# Reading a nanobody interface with S-adenosylmethionine decarboxylase

The target is the S-adenosylmethionine decarboxylase proenzyme from Pseudomonadota, the precursor of an enzyme of polyamine synthesis. The site spans two helices and neighbouring strands and loops. All structures and binding effects described here are computed, not measured.

Target sequence: MTIPAIKNADTGTLAGSGMHILVDHYGSLYLTDVMHIEEALTRAAREAGATILSGKFHKFGGHGGVTGVLLLAESHISIHTWPENDYAAIDIFMCGTTQPDKAVAYLEKHLRPARVEITRVNRGLPEPVVPTV

Starting nanobody sequence: EVQLQASGGGFVQPGGSLRLSCAASGSTSDIHYIGWFRQAPGKEREFVSAISLSGVGNSYYADSVKGRFTISRDNSKNTVYLQMNSLRAEDTATYYCAPRLYGLYGGEYDYWGQGTQVTVSS

The two are predicted to dock like this:
Amino acid sequence: MTIPAIKNADTGTLAGSGMHILVDHYGSLYLTDVMHIEEALTRAAREAGATILSGKFHKFGGHGGVTGVLLLAESHISIHTWPENDYAAIDIFMCGTTQPDKAVAYLEKHLRPARVEITRVNRGLPEPVVPTV
Amino acid sequence: EVQLQASGGGFVQPGGSLRLSCAASGSTSDIHYIGWFRQAPGKEREFVSAISLSGVGNSYYADSVKGRFTISRDNSKNTVYLQMNSLRAEDTATYYCAPRLYGLYGGEYDYWGQGTQVTVSS
């Protein structure tokens, strides 16, 4: 069966896509400060153009690690810190017309990691059309 | 410059309730949280509760007051409240409210208004 392919190059639009960014922070300054972390994630979401619906943040006993999430109309931002390892795992997932790289930049500036590693994945893309030869 | 005024303290029997108010005036644009602290004679000031002034609105409590105290805010009056229920003798202290500003090592509470005395005794 042969299906002709049509490319949407003129529109430049990818239907249904969301950017999922996994961010690893090493050597950050605020890993036990639940109020600073909440403020930083809140402002990062706004920098990206997201709409905040709600959020929850919790500081553990012991080493004082923090876990938290913001629920967004565009999906979420989450964080989990391990102060004992000088490490934070950050999850930024946003769709629509948001600019998630602005959230990445904001968090780097305001959580002040010594080193950052970033992985980006597009999610929710439709299957590619069959090419015409 | 921000000014915070704590009020609503008083004398109450154990098991009773009080509601404290923290009214903010002046510039509040740099305040991320308003917190309640308390200090008994001869003891260091300790954290009681804080509420975010951001749209998320999360609240935080010291373990010693969790489940008994509730912090809230009235945005129309720029006022934060601390509802204190099931009061105990160890809650006797001068209560202060203070703003939290952004800082390098966990934020700073830079301005201390006058406190309000809470005395819990039979």
């Amino acid at each position: 069966m042969t299906i002709p392919a049509i490319k949407n190059a003129d529109t430049g639009t990818l239907a249904g896509s969301g950017m999922h960014i996994l961010v690893d922070h090493y050597g950050s300054l605020y890993l036990t400060d639940v109020m600073h972390i909440e403020e930083a994630l809140t402002r990062a979401a706004r920098e990206a153009g997201a709409t905040i619906l709600s959020g929850k943040f919790h500081k553990f006993g012991g080493h004082g690690g923090v876990t938290g999430v913001l629920l967004l109309a565009e999906s979420h931002i989450s964080i989990h810190t391990w102060p004992e390892n000088d490490y934070a795992a950050i999850d930024i997932f946003m769709c629509g017309t948001t600019q998630p790289d602005k959230a990445v930049a904001y968090l780097e500036k305001h959580l002040r990691p010594a080193r950052v590693e970033i992985t980006r994945v597009n999610r929710g893309l439709p299957e590619p059309v069959v090419p015409t030869v | 410059e921000v000014q915070l005024q704590a009020s609503g303290g008083g004398f109450v029997q154990p098991g009773g309730s009080l509601r404290l108010s923290c009214a903010a005036s002046g510039s509040t644009s740099d305040i991320h949280y308003i917190g309640w602290f308390r200090q008994a004679p001869g003891k260091e000031r300790e954290f009681v509760s804080a509420i975010s002034l951001s749209g998320v609105g999360n609240s935080y409590y010291a373990d010693s007051v969790k489940g008994r105290f509730t912090i809230s805010r009235d945005n129309s009056k720029n006022t934060v409240y601390l509802q204190m229920n099931s009061l105990r003798a160890e809650d006797t202290a001068t209560y202060y409210c203070a703003p939290r500003l952004y800082g390098l090592y966990g934020g700073e509470y830079d301005y201390w208004g006058q406190g309000t005395q809470v005395t819990v005794s039979s």

Residues are numbered sequentially along each chain, not by an antibody scheme. Each variant is made from, and compared with, the working design, meaning the best so far.

## 1. Leucine in place of Val56

The binder's Val56, in CDR2, rests against target Gly55. Is leucine expected to enhance or reduce affinity?

It is expected to enhance it, and the edit joins the working design. Leucine meets target Glu38 and Ser54, although binder Tyr102 leaves target His36. The longer side chain probably fills the space between helix and strand better.

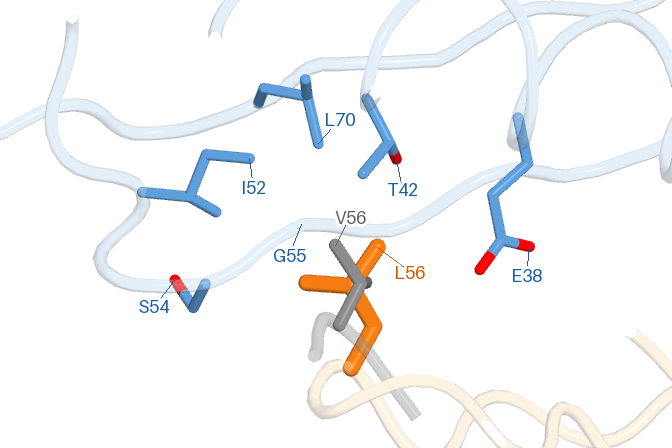
Leucine (orange) in place of Val56 (gray), with target residues in blue, including Glu38, Ser54 and Gly55. The close-ups each come from a single predicted structure, whose polar contacts are dashed; the text goes by what most predictions agree on, which may be fewer bonds.

## 2. Leucine in place of Tyr33

Tyr33 in CDR1 lies against target Met35 and hydrogen-bonds to its backbone and to target Glu38. Would leucine likely compromise the binder's hold?

Yes, likely severely, so the edit is dropped. No reliable bound arrangement emerges, leaving the cause uncertain; leucine's branched shape may fit poorly here.

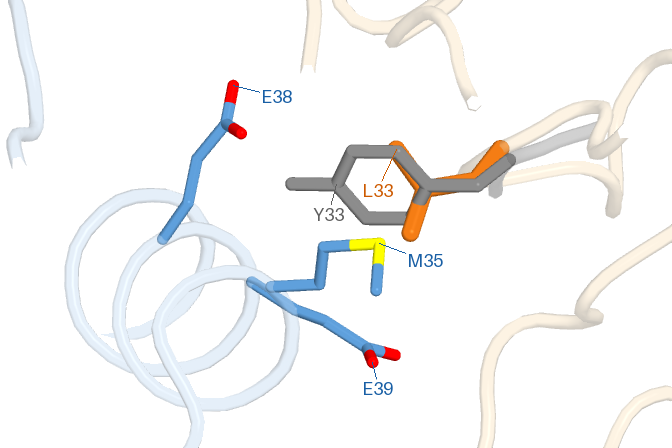
Leucine in place of Tyr33, with target Met35, Glu38 and Glu39.

## 3. Serine in place of Gly103

Gly103 in CDR3 only grazes target Glu39. For predicted binding, is the serine variant an upgrade or a downgrade?

An upgrade, and it becomes the working design. Serine merely brushes target His36, but binder Tyr102 gains contact with target His36 and Ala40 and a hydrogen bond to His110. Binder Tyr33 loses its bond to the target backbone. Serine, less flexible than glycine, may help indirectly by steadying the loop.

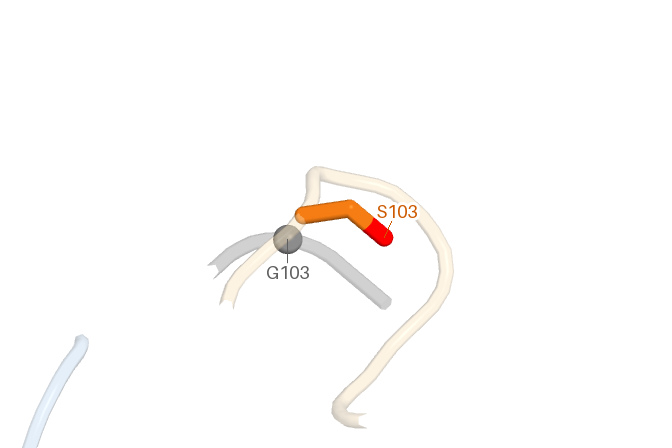
Serine in place of Gly103, with no target residue near enough to draw.

## 4. Tyrosine in place of Arg100

Arg100 in CDR3 forms a salt bridge with target Asp33 and leans on Met35. Is tyrosine expected to raise or lower affinity?

It is expected to lower it, so arginine stays. Tyrosine still touches target Met35 and hydrogen-bonds to the backbone of His36, but this apparently cannot replace the charge pairing.

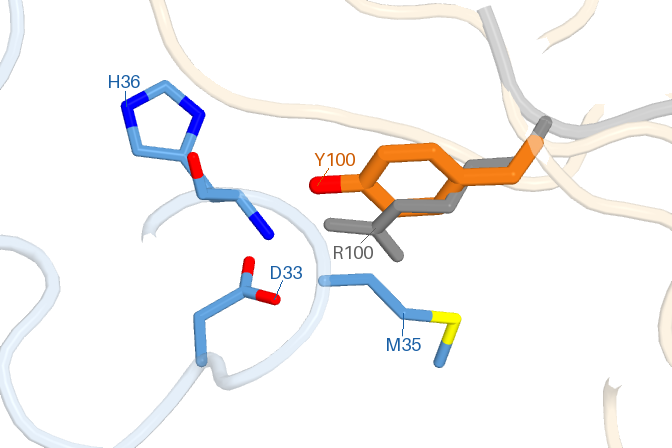
Tyrosine in place of Arg100, with target Asp33, Met35 and His36.

## 5. Methionine in place of Gly106

The backbone of Gly106 in CDR3 hydrogen-bonds to target Tyr30. Would methionine likely loosen the binder's grip?

Yes, it likely would, and glycine is kept. Methionine touches target Asp33, but the Tyr30 bond goes, as does binder Tyr105's contact with target Arg112. Although binder Tyr33 regains its backbone bond, making room for the side chain probably displaces CDR3.

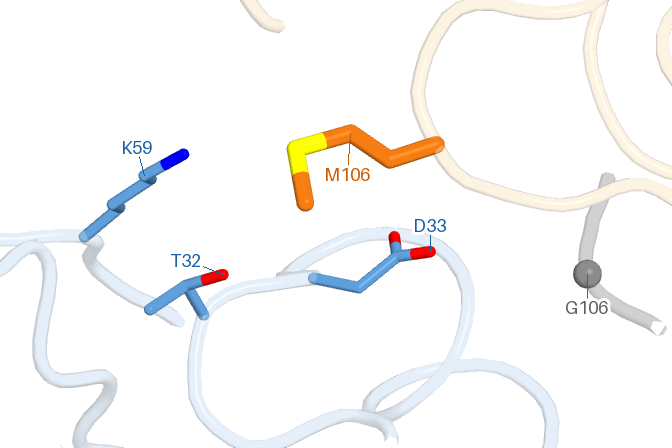
Methionine in place of Gly106, with the old binder laid onto the new pose and target Thr32, Asp33 and Lys59 drawn.

## 6. Glutamate in place of Asn58

Asn58 in CDR2 sits against target Glu38, hydrogen-bonding to it and to the backbone of Gly55. Is the glutamate variant a predicted upgrade or downgrade for binding?

A downgrade, and it is set aside. Glutamate contacts only target Lys56. It lacks asparagine's hydrogen-bond donor, and target Glu38 probably repels it.

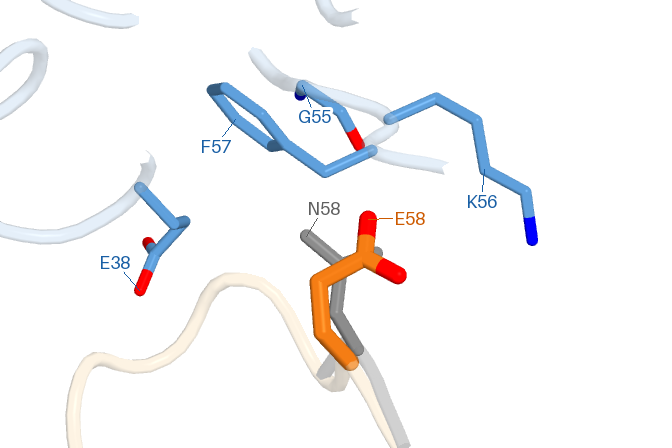
Glutamate in place of Asn58, with target Glu38, Gly55, Lys56 and Phe57.

## 7. Leucine in place of Tyr102

Tyr102 in CDR3 nestles among target His36, Glu39, Ala40, Arg43 and His110, hydrogen-bonding to the last. Is leucine expected to be affinity-enhancing or affinity-reducing?

It is expected to be reducing, so tyrosine remains. Leucine reaches only target Glu39 and Arg43, suggesting that it takes a broad ring to span both helices.

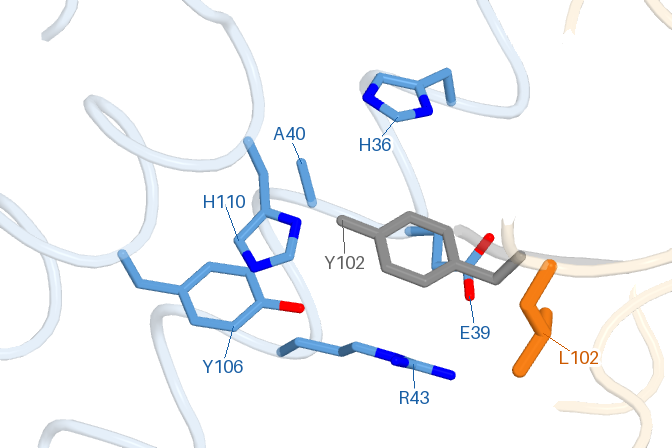
Leucine in place of Tyr102, with target residues including Glu39, Arg43 and His110.

## 8. Arginine in place of Asn58

The binder's Asn58 links target Glu38 to the backbone of Gly55. Would arginine likely compromise the hold?

Yes, likely by a wide margin, and the edit is discarded. The binder cannot be placed with confidence. A positive charge might seem to suit target Glu38, but arginine is perhaps too long for this position.

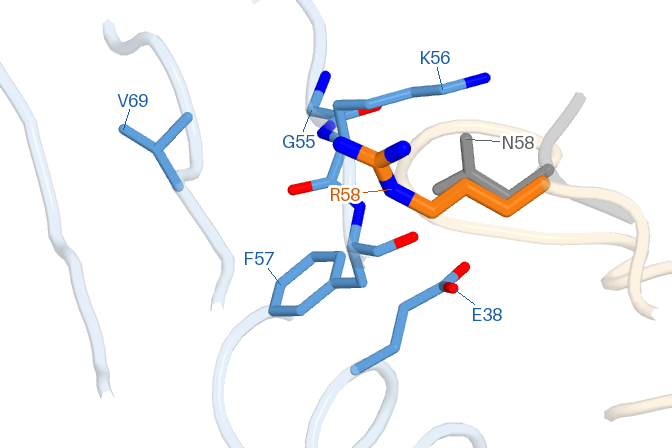
Arginine in place of Asn58, laid onto the earlier design's pose, with target residues including Glu38, Gly55 and Phe57.

## 9. Lysine in place of Leu56

The binder's Leu56 contacts target Glu38, Ser54 and Gly55. For modelled binding, is the lysine variant a step up or down?

A large step down, so leucine stays. No dependable pose is available to explain it, but partly burying a charge where valine and leucine fit is plausibly costly.

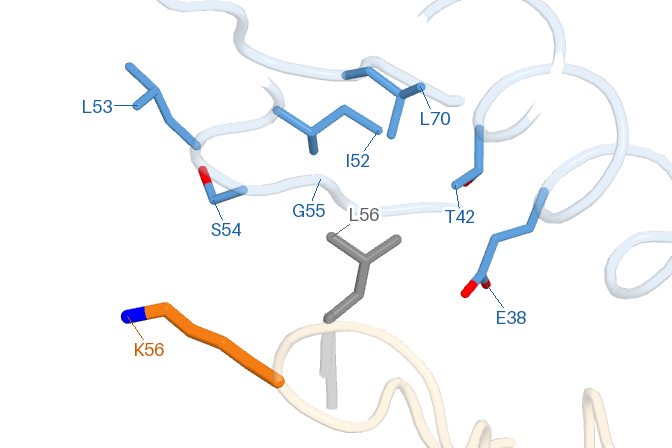
Lysine in place of Leu56, laid onto the earlier design's pose, with target residues including Glu38, Ile52 and Leu70.

## 10. Tryptophan in place of Asn58

The small amide of binder Asn58 bonds to target Glu38 and Gly55. Is tryptophan expected to strengthen or weaken binding?

It is expected to weaken it greatly, and asparagine is retained. The complex has no trustworthy predicted arrangement. Together with glutamate and arginine, this suggests a need for a compact, neutral hydrogen-bond donor.

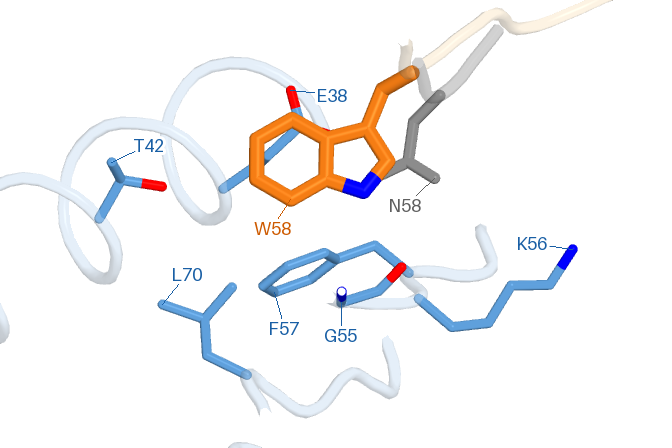
Tryptophan in place of Asn58, with target residues including Glu38, Gly55 and Phe57.

## 11. Serine in place of Leu104

Leu104 in CDR3 lies against target Lys109 and His110, while its backbone hydrogen-bonds to Tyr30. Would serine likely undermine the hold?

Yes, likely badly, so the edit is not kept. Serine makes no lasting target contact, and binder Tyr102 loses its contacts with target His36 and Ala40 and its bond to His110. A nonpolar side chain at 104 probably helps seat the loop.

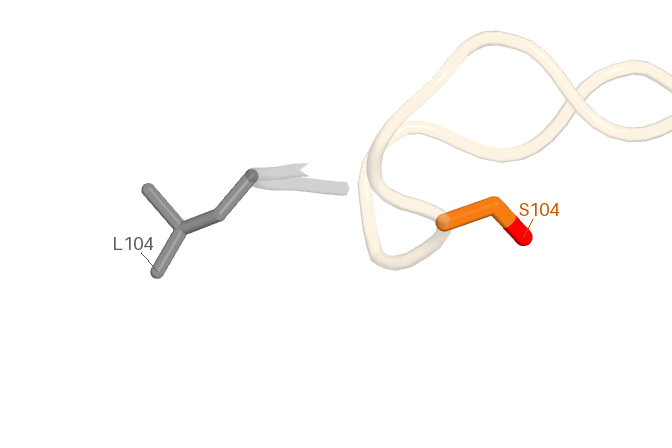
Serine in place of Leu104, with the old binder laid onto the new pose and no target residue near enough to draw.

## 12. Glutamate in place of Ser52

Ser52 in CDR2 makes only glancing contact with target Glu38. For predicted binding, is the glutamate variant an upgrade or a downgrade?

Neither; it is a sideways move, and serine stays. Glutamate brings a like charge near target Glu38, and binder Tyr102 leaves target Ala40, while binder Tyr33 regains its backbone bond. The flexible side chain may soften the repulsion.

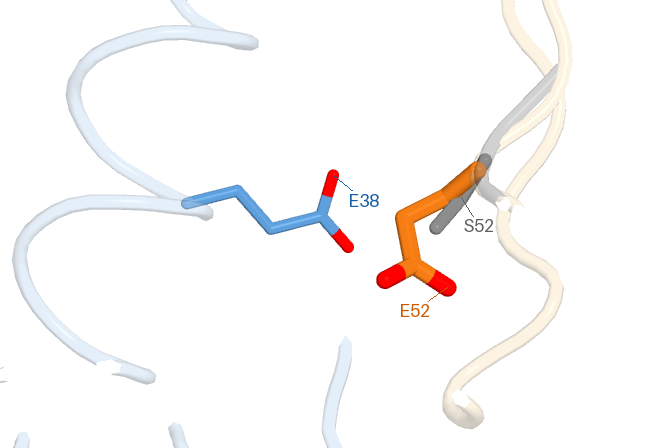
Glutamate in place of Ser52, with target Glu38.

## 13. Alanine in place of Tyr33

The binder's Tyr33 now touches target Met35 and Glu38, hydrogen-bonding to the latter. Is alanine expected to enhance or reduce affinity?

It is expected to enhance it, and the edit enters the working design. Alanine hardly reaches target Met35, but binder His32 now settles against that residue, and binder Ser52 and Ser54 gain hydrogen bonds to target Glu38. Alanine probably lets its neighbours draw closer in a way that the bulkier leucine does not.

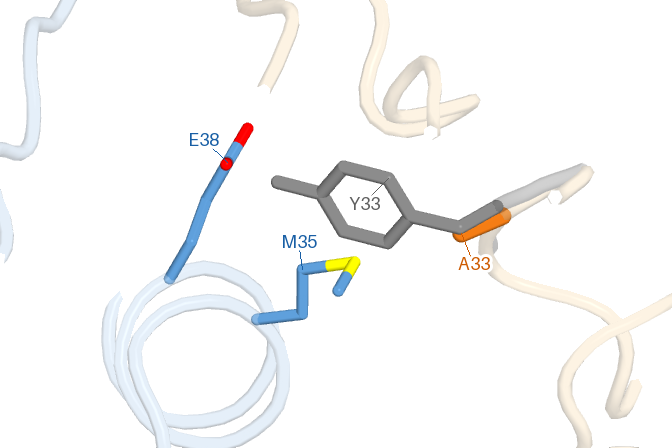
Alanine in place of Tyr33, with target Met35 and Glu38.

## 14. Phenylalanine in place of Tyr102

The binder's Tyr102 spans both target helices and hydrogen-bonds to target His110. Would phenylalanine likely compromise the hold?

Unlikely; the hold probably stays about the same, and the working design keeps tyrosine. Phenylalanine touches the same residues without the hydrogen bond, so the ring seems to matter more than the hydroxyl.

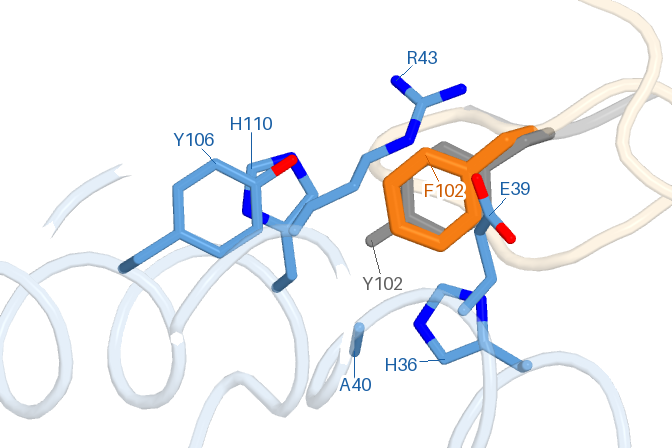
Phenylalanine in place of Tyr102, with target residues including His36, Ala40 and His110.

## 15. Phenylalanine in place of His32

His32 in CDR1 rests on target Met35 and Glu39. Is the phenylalanine variant an upgrade or a downgrade in computed binding?

A downgrade, so histidine remains. Phenylalanine adds contact with target Glu38, and binder Tyr60 reaches target Phe57. However, binder Tyr102 loses target His36, Ala40 and its bond to His110, suggesting that the binder shifts at CDR3's expense.

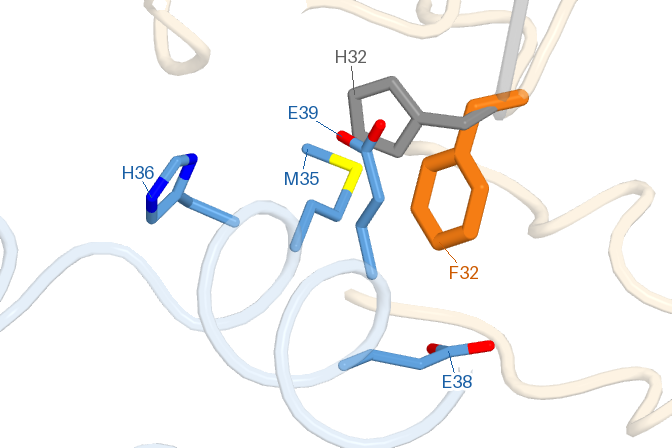
Phenylalanine in place of His32, with target Met35, His36, Glu38 and Glu39.

## 16. Aspartate in place of Ser52

The binder's Ser52 now hydrogen-bonds to target Glu38. Is aspartate expected to raise or lower affinity?

It is expected to lower it sharply, and the edit is dropped. Aspartate presses a negative charge against target Glu38. Binder Ser54 loses its bond to that residue, binder His32 leaves target Met35, and binder Leu104 loses its bond to target Tyr30. Repulsion may be harder to escape than with glutamate, because aspartate is shorter or because binder Ala33 has tightened the fit.

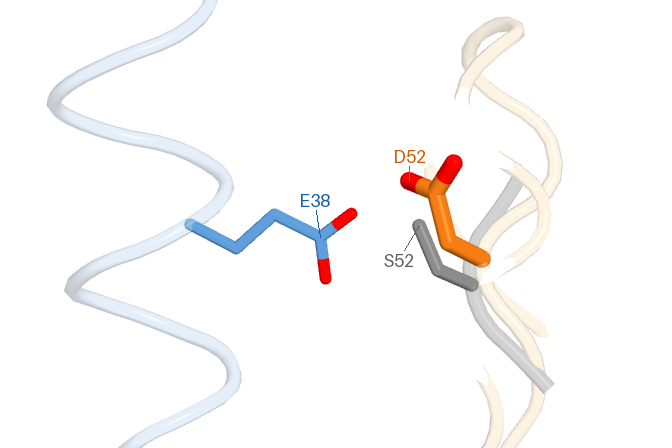
Aspartate in place of Ser52, with target Glu38.

## 17. Proline in place of Leu104

The binder's Leu104 touches target Lys109 and His110 and bonds through its backbone to Tyr30. Would proline likely weaken the grip?

Unlikely; the grip is probably much the same, and leucine stays. Proline keeps the bond to target Tyr30 and the contact with His110, though not Lys109, and binder Arg100 slips off target Met35. Unlike serine, it seems to supply enough nonpolar surface.

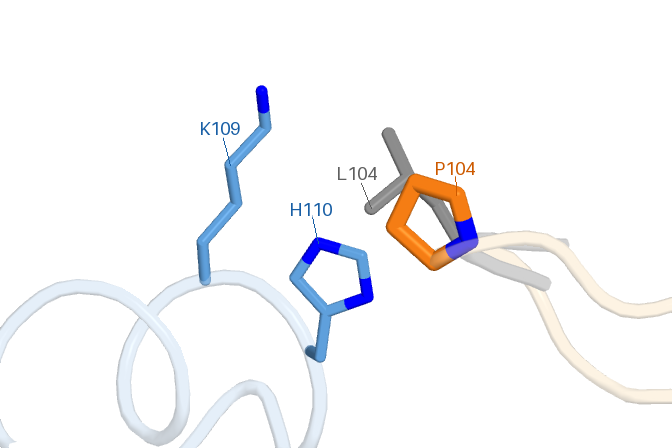
Proline in place of Leu104, with target Lys109 and His110.

## What this target wants from a binder

The best design overall carries leucine in place of Val56, serine in place of Gly103 and alanine in place of Tyr33. Its predicted binding is far better than the starting nanobody's, and its interface is confidently modelled.

Final sequence: EVQLQASGGGFVQPGGSLRLSCAASGSTSDIHAIGWFRQAPGKEREFVSAISLSGLGNSYYADSVKGRFTISRDNSKNTVYLQMNSLRAEDTATYYCAPRLYSLYGGEYDYWGQGTQVTVSS

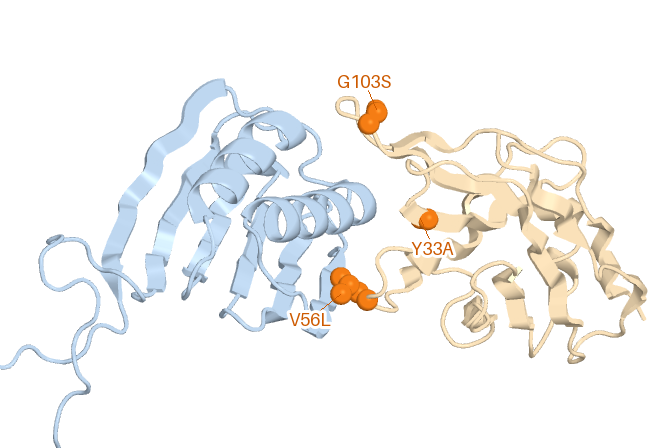
The final complex, with the target pale blue, the binder pale orange and side chains that differ from the start as orange spheres.

Around target Glu38, the predictions favor neutral hydrogen-bond donors: binder Ser52 and Asn58, joined by Ser54 and framework Tyr60, which no variant tests. Nearby, they favor nonpolar leucine at binder position 56, a small side chain at 33, and histidine over phenylalanine at 32.

In CDR3, they favor arginine at 100 to pair with target Asp33, an aromatic ring at 102, serine at 103, a nonpolar residue at 104, and glycine at 106, whose backbone bonds to target Tyr30.

They argue against large or charged side chains at binder position 58, lysine at 56, aspartate at 52, leucine at 33 and serine at 104. A new local contact seems worth little if it unseats the rest of the interface.